Reshaping a minibinder against a RadC family protein

The binder covers a largely helical surface on a RadC family protein from Gammaproteobacteria, possibly a single domain of the full protein. Hydrophobic side chains run across this surface, with charged and polar groups among and around them. The binder, 83 residues long, lays two helices against it. Every structure and binding effect described here is computed, not measured.

Target sequence: MHKQITSDKSAEFNSERELLDKAYLLIQSRFKQGEGFTEPSMVKEFVQGSYQQCSTEVAGLLLLDSQHRLIDNVEFEEGEELAASMVYREVLKVNAAAVIVSYFSPSKELNHSDKEHELSTLKSALNLIDVSLLDCMLVTDEVVSLAERGLL

Starting binder: SNFMLKQMKSVIKFLEYLIKKTSERIEELMKSKKDEEEEEEIKEYEELLKLLKSMKRQFKELIVKREEEEEEEEEEEEEDYNQ

Structure prediction before any mutation:
């Protein structure tokens, strides 16, 4: 009798997914309020992991202290646009000194030109209260840093 | 499939970083004069270090297993084709 390989791989996949989910939760808890992001690649991996369970377009905000330690991370249900008033509210709640913005798209249709005006406006608004917009990450099946590309 | 493998490799990098930082914290705490609070903190970090190393080992084993399964599938397909 020919064995159903698909059934066995589905069970392994679910077990591996559960282990990955536990690892990402542990990683997130250790970075929240305790660890600093010492390398840009750590931020890329962190935001990519944060969106691994998302199936819709999501915007996210990493709230950092003056030593770039993670205070909190917030996801926004409103989709692709992140209004300055929404970011101000989160920044003031925790007295953040810096933020990193991310946009996730499962359709892989995400590029800098669509976000340019929004990010420019947000950066200017945050500067008024001495908060740094350090980077914007565009997340699809890979992570693109706009700061590394000189576009922020 | 390739996405899961990339995630496992990425998680290993984070676990290695956390293992390093946890080990450094333990060494730092052991260099100071120990009181009851510092001994408890060391114990907590030692338990965390065990967890991190165990998870890293589990991911390394899963990566090896996936790579071995891919090789077996390629060999089976080649044998069927060459019958």
């Amino acid at each position: 009798m020919h064995k159903q390989i698909t059934s066995d791989k589905s069970a392994e996949f679910n077990s591996e997914r559960e282990l990955l989910d536990k690892a990402y939760l542990l990683i997130q808890s250790r970075f929240k309020q305790g660890e600093g992001f010492t390398e840009p690649s750590m931020v890329k991996e962190f935001v990519q992991g944060s969106y691994q369970q998302c199936s819709t377009e999501v915007a996210g905000l990493l709230l950092l202290d003056s030593q770039h330690r993670l205070i909190d991370n917030v996801e926004f249900e409103e989709g692709e646009e992140l209004a300055a008033s929404m970011v101000y509210r989160e920044v003031l709640k925790v007295n953040a000194a810096a933020v990193i913005v991310s946009y996730f798209s499962p359709s892989k249709e995400l590029n800098h030109s669509d976000k340019e005006h929004e990010l420019s406006t947000l950066k200017s608004a945050l500067n008024l209260i001495d908060v740094s917009l350090l980077d914007c990450m565009l997340v699809t099946d890979e992570v693109v840093s706009l700061a590394e590309r000189g576009l922020l | 499939s390739n996405f899961m493998l990339k995630q496992m490799k990425s998680v290993i990098k984070f676990l290695e970083y956390l293992i390093k930082k946890t080990s450094e914290r333990i060494e730092e705490l052991m260099k100071s004069k120990k009181d009851e609070e510092e001994e408890e903190e060391i114990k907590e970090y030692e338990e965390l270090l065990k967890l991190l190393k165990s998870m890293k080992r589990q991911f390394k084993e899963l990566i090896v297993k996936r790579e071995e399964e891919e090789e077996e599938e390629e060999e089976e397909e080649e044998e069927d084709y060459n019958q």

Each step makes one or more swaps in the incumbent, the best design so far, and is judged against it. Swaps always refer to the binder.

Step 1. Phe59, on the binder's second helix, rests against the target's Leu19, Leu20 and Ala23. What happens when F59Y adds a hydroxyl to its ring?

Result: The swap is expected to reduce affinity sharply, and the starting design stays. The variant has no reliable predicted pose. Plausibly this nonpolar patch offers neither room nor a hydrogen-bond partner for the hydroxyl.

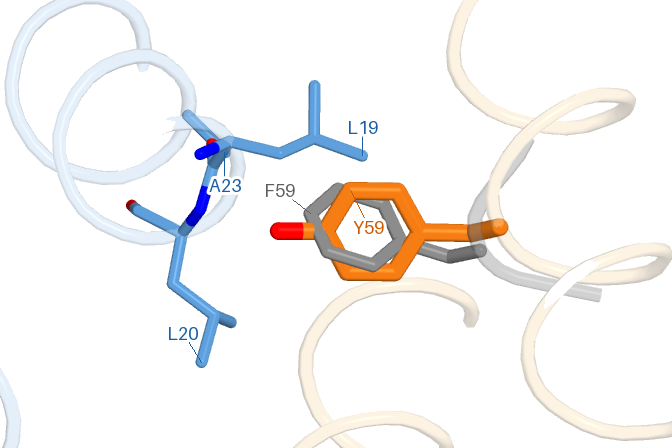
F59Y laid onto the earlier pose beside target Leu19, Leu20 and Ala23, with the old side chain gray, the new one orange and target residues blue. Dashes in these pictures mark polar contacts in a single prediction; the text follows the consensus of the predictions, so the two can differ.

Step 2. Farther along the second helix, Glu73 forms a salt bridge with target Lys9. How does the hydrophobic replacement E73I fare?

Result: Predicted affinity is essentially unchanged, so the swap is not kept. Ile73 makes no lasting contact with the target. The bridge probably contributes little, as is common for charge pairs exposed to water.

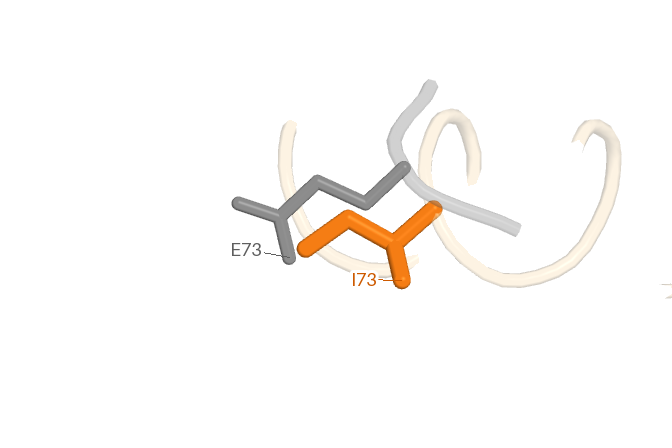
E73I, with the old binder laid onto the new pose and no target residue near enough to draw.

Step 3. Phe14, on the first helix, sits among the target's Ile27, Phe31, Met42, Glu45 and Phe46. What does the smaller, nonaromatic side chain of F14L do here?

Result: A large enhancement of affinity is expected, and this variant becomes the incumbent. Leu14 keeps those neighbours apart from Met42. Elsewhere, binder Lys6 gains a hydrogen bond to the backbone of target Asp141, and binder Leu15 meets target Ile27. Leucine may fit the pocket more easily than a rigid ring, letting the whole helix settle.

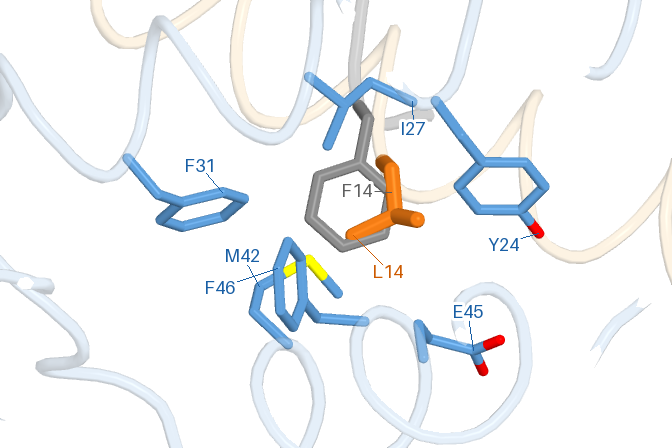
F14L among target Tyr24, Ile27, Phe31, Met42, Glu45 and Phe46.

Step 4. Near the start of the first helix, Phe3 leans on target Gln52. What follows from F3S, which trades the ring for a small polar group?

Result: F3S is expected to enhance affinity and is carried forward. Ser3 only grazes Gln52, so the contacts do not explain the gain. One possibility is that serine suits this polar edge better than a large hydrophobic group does.

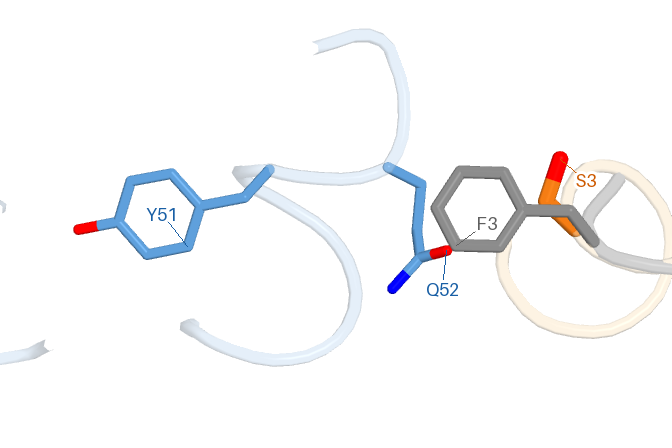
F3S beside target Tyr51 and Gln52.

Step 5. Met55, on the second helix, lies against target Lys22 and Ala23. What is the effect of an aromatic ring here, with M55Y?

Result: Affinity is expected to stay about level, and Met55 remains. Tyr55 retains the old contacts and also reaches target Leu19 and Leu26. The site seems open enough to accept a ring without rewarding the extra coverage.

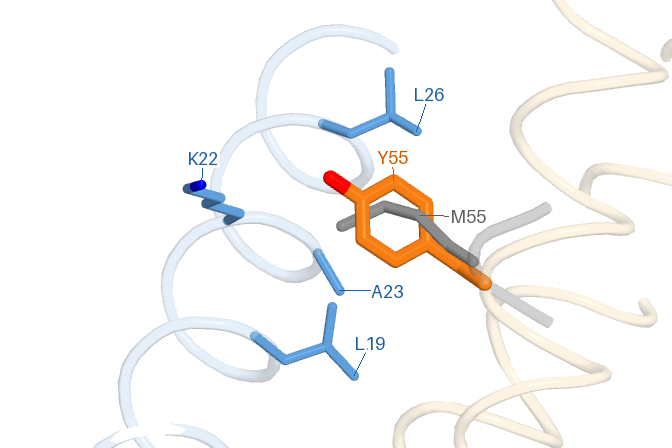
M55Y with target Leu19, Lys22, Ala23 and Leu26.

Step 6. In the incumbent's model, Leu14 contacts target Ile27, Phe31, Met42 and Glu45. How does L14K, which brings a positive charge, compare?

Result: The lysine is expected to reduce affinity, so leucine stays. Lys14 still touches Ile27 and Phe31 but forms its salt bridge with target Asp72. The pose shifts: binder Lys13 pairs with target Glu75, while binder Lys6 and Gln7 lose their hydrogen bonds to the backbone of target Asp141 and Gly49. The new charge pairs apparently cannot repay the loss of a snug hydrophobic fit.

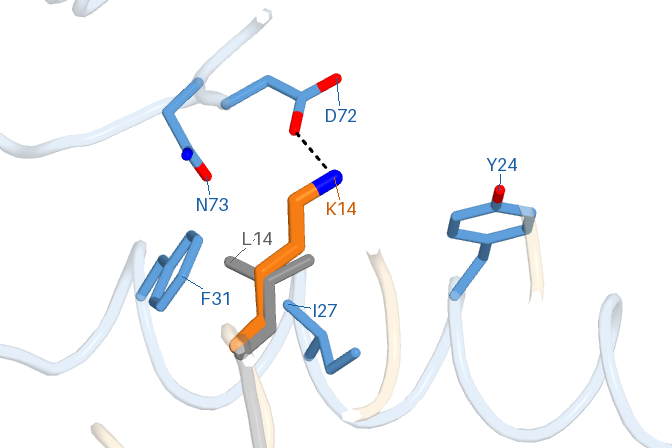
L14K, with the old binder laid onto the new pose, near target Tyr24, Ile27, Phe31, Asp72 and Asn73.

Step 7. Binder Gln7 hydrogen-bonds to target Arg17 and the Gly49 backbone, and touches Leu20 and Gln52. Binder Lys13 pairs with target Glu45, Leu18 meets target Ile27, Arg30 and Glu35, and Glu76 brushes target Met1 and Lys3. What do Q7P, K13Q, L18A and E76Q do together?

Result: The set is expected to reduce affinity greatly and is dropped. No dependable pose emerges. Proline is a natural suspect because it interrupts a helix's backbone hydrogen bonds, but the lost charge pair and trimmed leucine could also matter.

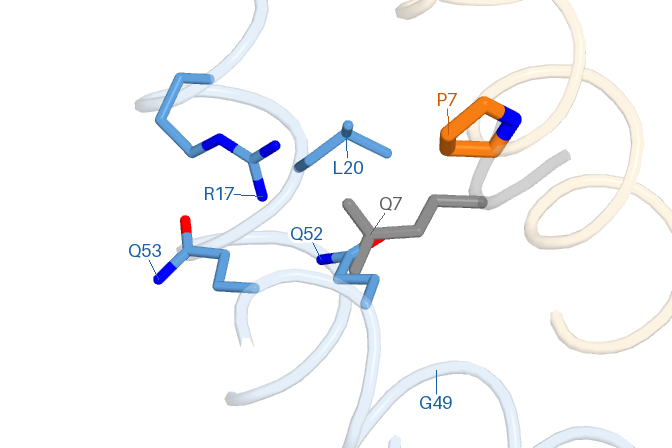
Q7P with target Arg17, Leu20, Gly49, Gln52 and Gln53.

Step 8. Binder Met55 still rests on target Lys22 and Ala23. How does the shorter, branched side chain of M55L perform?

Result: No real change in affinity is expected, and the incumbent holds. Leu55 touches target Leu19 instead, and binder Tyr17 gains a hydrogen bond to target Thr38. Taken with the tyrosine variant, this suggests that the exact contacts of position 55 matter little.

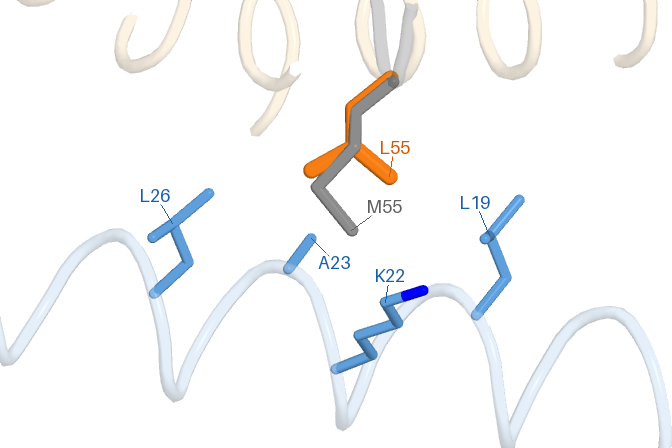
M55L with target Leu19, Lys22, Ala23 and Leu26.

Step 9. On the first helix, Val11 contacts target Tyr24 and Ile27, and Leu15 also contacts Ile27. On the second, Gln58 meets target Leu19 and Leu62 meets target Glu16. What comes of combining V11E, L15V, Q58M and L62Q?

Result: Affinity is expected to fall steeply, and none of the swaps is retained. The model finds no trustworthy placement for this binder. Burying a glutamate against Tyr24 and Ile27 would be costly, and valine favors helices less than leucine does, though neither effect is isolated here.

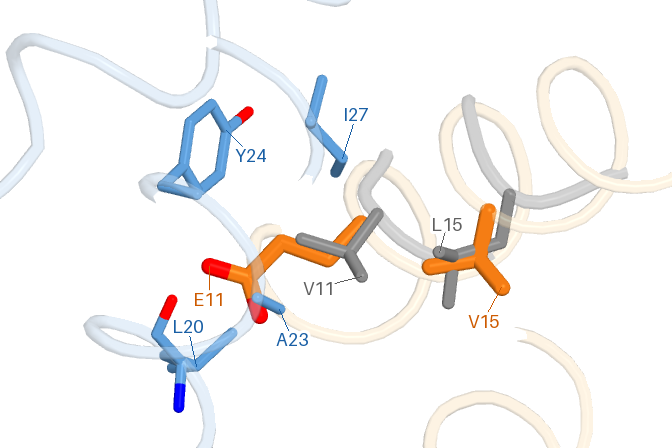
V11E and L15V laid onto the earlier pose beside target Leu20, Ala23, Tyr24 and Ile27.

Step 10. Binder Ser10 hydrogen-bonds to target Glu45, and Val11 sits against target Tyr24 and Ile27. Binder Leu48 and Gln58 touch target Arg30 and Leu19, respectively. How does a design with S10H, V11L, L48D and Q58M compare?

Result: This combination is expected to reduce affinity by a wide margin and is set aside. Locally it looks attractive: His10 keeps the Glu45 bond and adds target Gln48, Leu11 adds target Leu20 and Ala23, Asp48 pairs with Arg30, and Met58 stays on Leu19. However, binder Gln7 loses its bond to the target Gly49 backbone, Met8 leaves target Leu20, and Leu52 leaves target Leu26. Larger residues at 10 and 11 may push the binder out of position, but no single swap can be blamed.

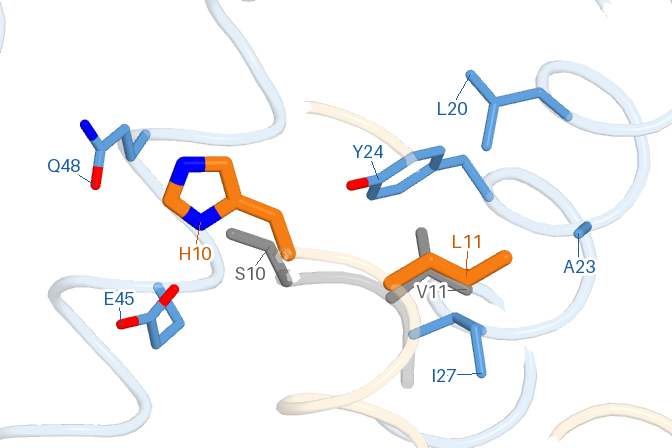
V11L and S10H with target Leu20, Ala23, Tyr24, Ile27, Glu45 and Gln48.

Step 11. Along the first helix, Lys6 touches target Gln48 and bonds to the Asp141 backbone, while Gln7 engages target Arg17, Leu20, Gly49 and Gln52. Binder Val11 meets target Tyr24 and Ile27, and Leu18 meets target Ile27, Arg30 and Glu35. What happens with K6L, Q7S, V11A and L18H?

Result: Together they are expected to enhance affinity, and all four enter the incumbent. Leu6 lies against target Gln52 and Asp141. Ser7 keeps the Leu20 contact and the Gly49 backbone bond, and adds a hydrogen bond to target Gln53. The backbones of Ser7 and Ala11 both hydrogen-bond to target Tyr24, while His18 rests on target Arg30 and Phe31. Binder Tyr17 also bonds to target Thr38, and Lys21 forms a salt bridge with target Glu35. Smaller side chains at 7 and 11 may let the helix nestle against Tyr24, although the credit belongs to the whole set.

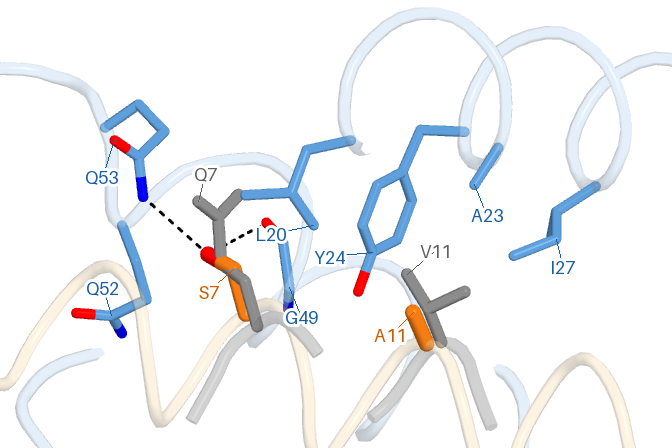
Q7S and V11A with target Leu20, Ala23, Tyr24, Ile27, Gly49, Gln52 and Gln53.

Step 12. Binder Met4 touches target Phe13, Leu20 and Gln53. What does the polar ring of M4H change?

Result: Expected affinity hardly moves, and Met4 is retained. His4 keeps Phe13 and Leu20, exchanges Gln53 for target Arg17, and hydrogen-bonds to target Glu16, which binder Met8 no longer touches. The new bond may merely offset what is given up.

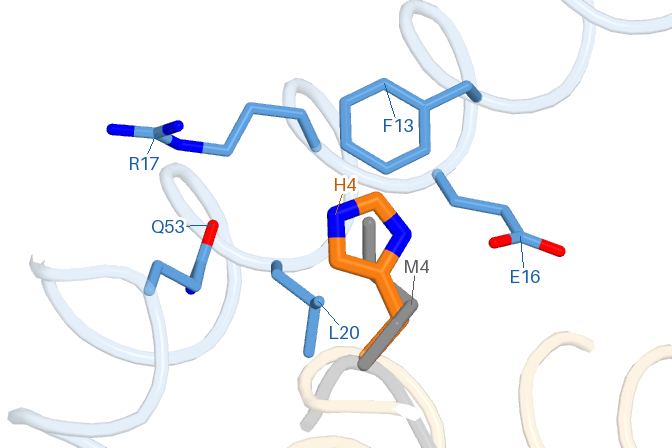
M4H with target Phe13, Glu16, Arg17, Leu20 and Gln53.

Step 13. Binder Leu14 is now surrounded by target Tyr24, Ile27, Phe31, Glu45 and Phe46. How does the pocket respond to L14Y?

Result: A severe reduction in affinity is expected, so Leu14 stays. The variant cannot be placed with confidence. Phenylalanine already fared worse than leucine in an earlier design, and tyrosine probably adds a poorly satisfied hydroxyl to the same excess bulk.

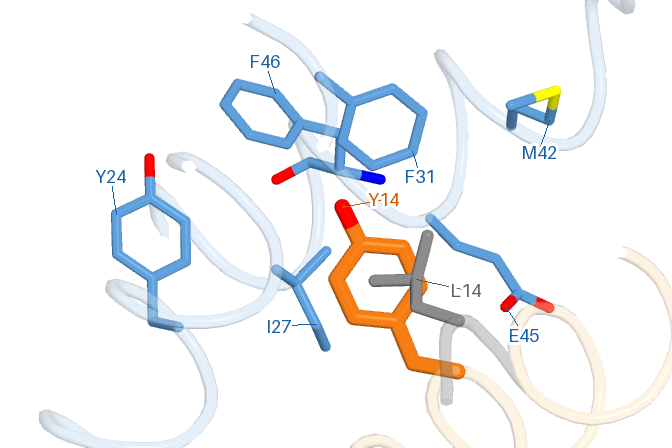
L14Y among target Tyr24, Ile27, Phe31, Met42, Glu45 and Phe46.

Step 14. Binder Phe59 still covers target Leu19, Leu20 and Ala23. What does the flexible side chain of F59M do on this patch?

Result: Affinity is expected to remain much the same, and the swap is not adopted. Met59 holds Leu19 and Leu20 but not Ala23. Binder Met55 and Leu62 pick up Leu19, while Met4 and Met8 lose Leu20. Set beside the tyrosine outcome, this suggests that a nonpolar side chain matters more here than an aromatic one.

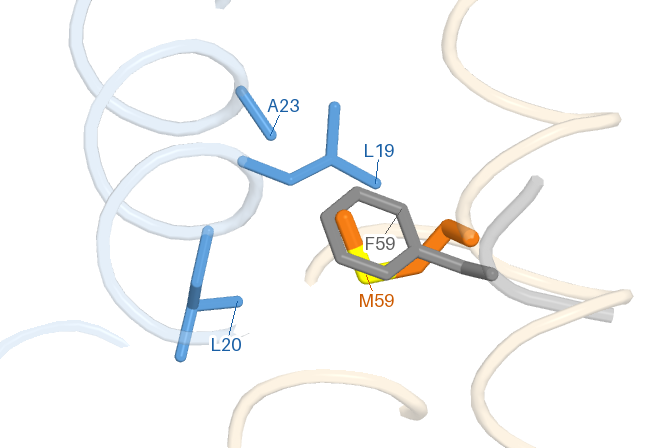
F59M beside target Leu19, Leu20 and Ala23.

Step 15. Binder Tyr17 lies on target Phe31 and Met42 and hydrogen-bonds to Thr38. What happens when Y17F removes its hydroxyl?

Result: The expected effect on affinity is negligible, leaving Tyr17 in place. Phe17 loses the hydrogen bond, keeps both hydrophobic partners and touches target Glu39. The ring probably supplies most of this residue's value.

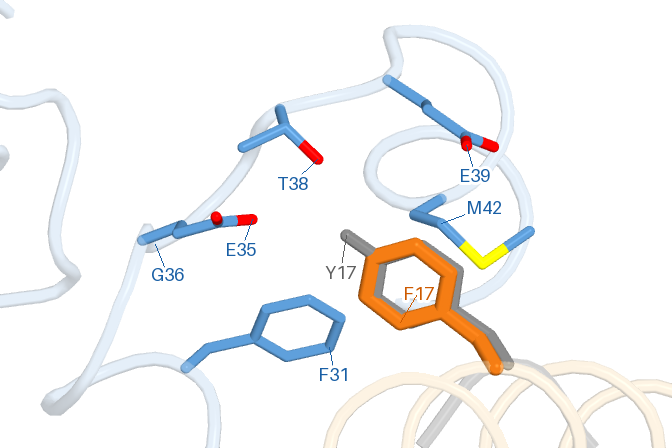
Y17F with target Phe31, Glu35, Gly36, Thr38, Glu39 and Met42.

Step 16. Binder Leu14 fills the pocket around target Ile27, Phe31 and Phe46. On the second helix, Leu52 touches target Leu26, Met55 touches target Lys22 and Ala23, and Phe59 touches target Leu19, Leu20 and Ala23. What is the joint effect of L14P, L52Q, M55F and F59L?

Result: These swaps are expected to reduce affinity drastically and are discarded. Pro14 reaches only target Ile27 and Glu45, and Leu59 only Leu19. Gln52 of the binder stays on Leu26, and Phe55 adds Leu19 and Leu26. Binder Ser3 and Leu6 both come away from target Gln52. A proline that distorts the first helix and underfills the pocket is a likely cause, but it is not tested alone.

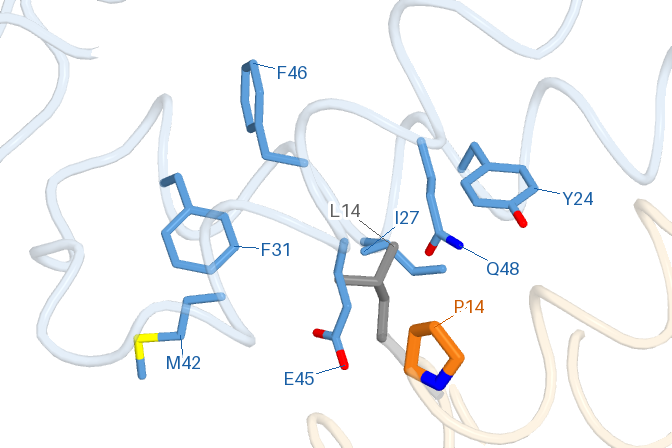
L14P with target Tyr24, Ile27, Phe31, Met42, Glu45, Phe46 and Gln48.

Step 17. Binder Ser3 contacts target Gln52 in the incumbent. How does the somewhat larger amide of S3N compare?

Result: Predicted affinity is about equal, and serine is kept. Asn3 only skims target Gln52 and Gln53. Either small polar residue seems adequate at this edge.

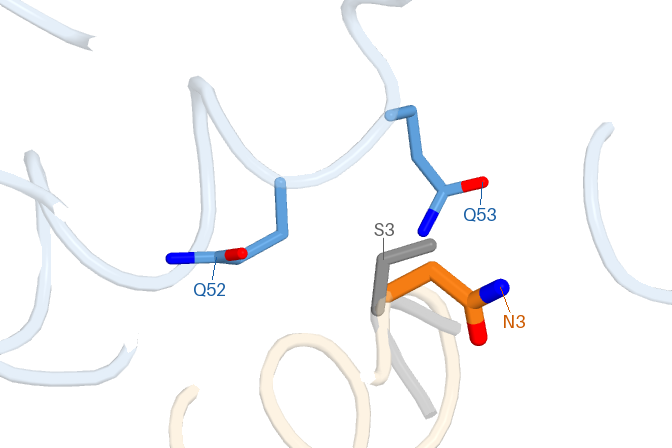
S3N beside target Gln52 and Gln53.

Step 18. Binder His18 rests on target Arg30 and Phe31, and Met55 on target Lys22 and Ala23. Binder Phe59 covers target Leu19, Leu20 and Ala23, and Leu62 touches target Glu16. What do H18N, M55Q, F59I and L62R amount to?

Result: Affinity is expected to hold roughly steady, so the incumbent stands. Asn18 keeps only Arg30, Gln55 only Lys22, and Ile59 only Leu19, while Arg62 forms salt bridges with target Glu12 and Glu16. The charge pairs might compensate for thinner packing, or each change might simply matter little.

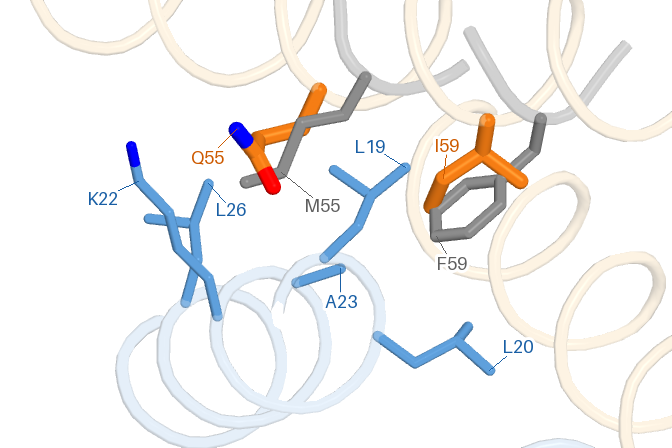
M55Q and F59I with target Leu19, Leu20, Lys22, Ala23 and Leu26.

Step 19. Binder Lys21 forms a salt bridge with Glu35, in a target loop. What difference does K21R make?

Result: The swap is expected to leave affinity about where it is and is not taken up. Arg21 makes the same bridge, so either positive group appears to serve.

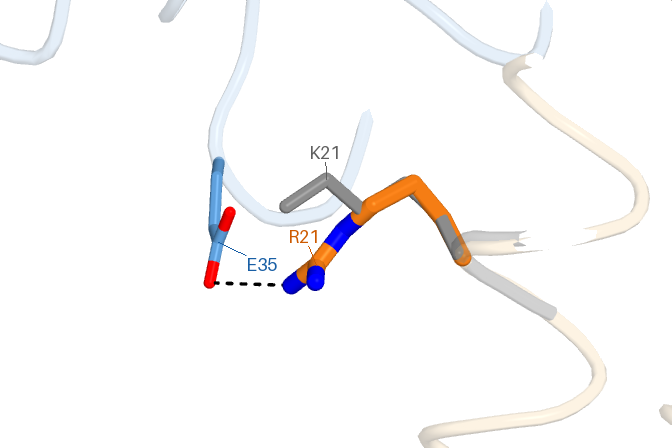
K21R beside target Glu35.

The best design overall is the one from step 11, carrying F3S, K6L, Q7S, V11A, F14L and L18H, all on the first helix. Its interface is modelled with confidence, and it is expected to bind much more strongly than the starting design.

Final binder: SNSMLLSMKSAIKLLEYHIKKTSERIEELMKSKKDEEEEEEIKEYEELLKLLKSMKRQFKELIVKREEEEEEEEEEEEEDYNQ

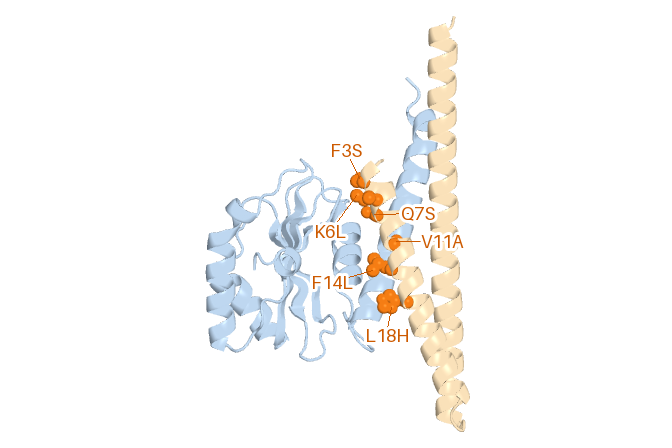
The whole final complex, with the target pale blue, the binder pale orange and the side chains that differ from the start as orange spheres.

The predictions favor an unbroken first helix anchored by leucine at binder position 14, in the pocket lined by target Tyr24, Ile27, Phe31 and Phe46. Phenylalanine, tyrosine and lysine all fare worse there. Small residues at binder positions 7 and 11, close to target Tyr24, are favored as part of a set with Leu6 and His18. Binder position 3 does better with a small polar residue than with phenylalanine, and position 17 works with either aromatic ring tried against target Phe31 and Met42.

On the second helix, the predictions favor a nonpolar side chain at position 59, such as phenylalanine or methionine, over target Leu19 and Leu20, and they strongly disfavor tyrosine. Binder positions 4 and 55 are forgiving, position 21 accepts lysine or arginine, and the salt bridge at position 73 appears dispensable. With less certainty, since these swaps come only in groups, the predictions argue against proline in the first helix and against charge or extra bulk at position 11. Throughout, they favor a close fit at the hydrophobic centre over simply adding contacts.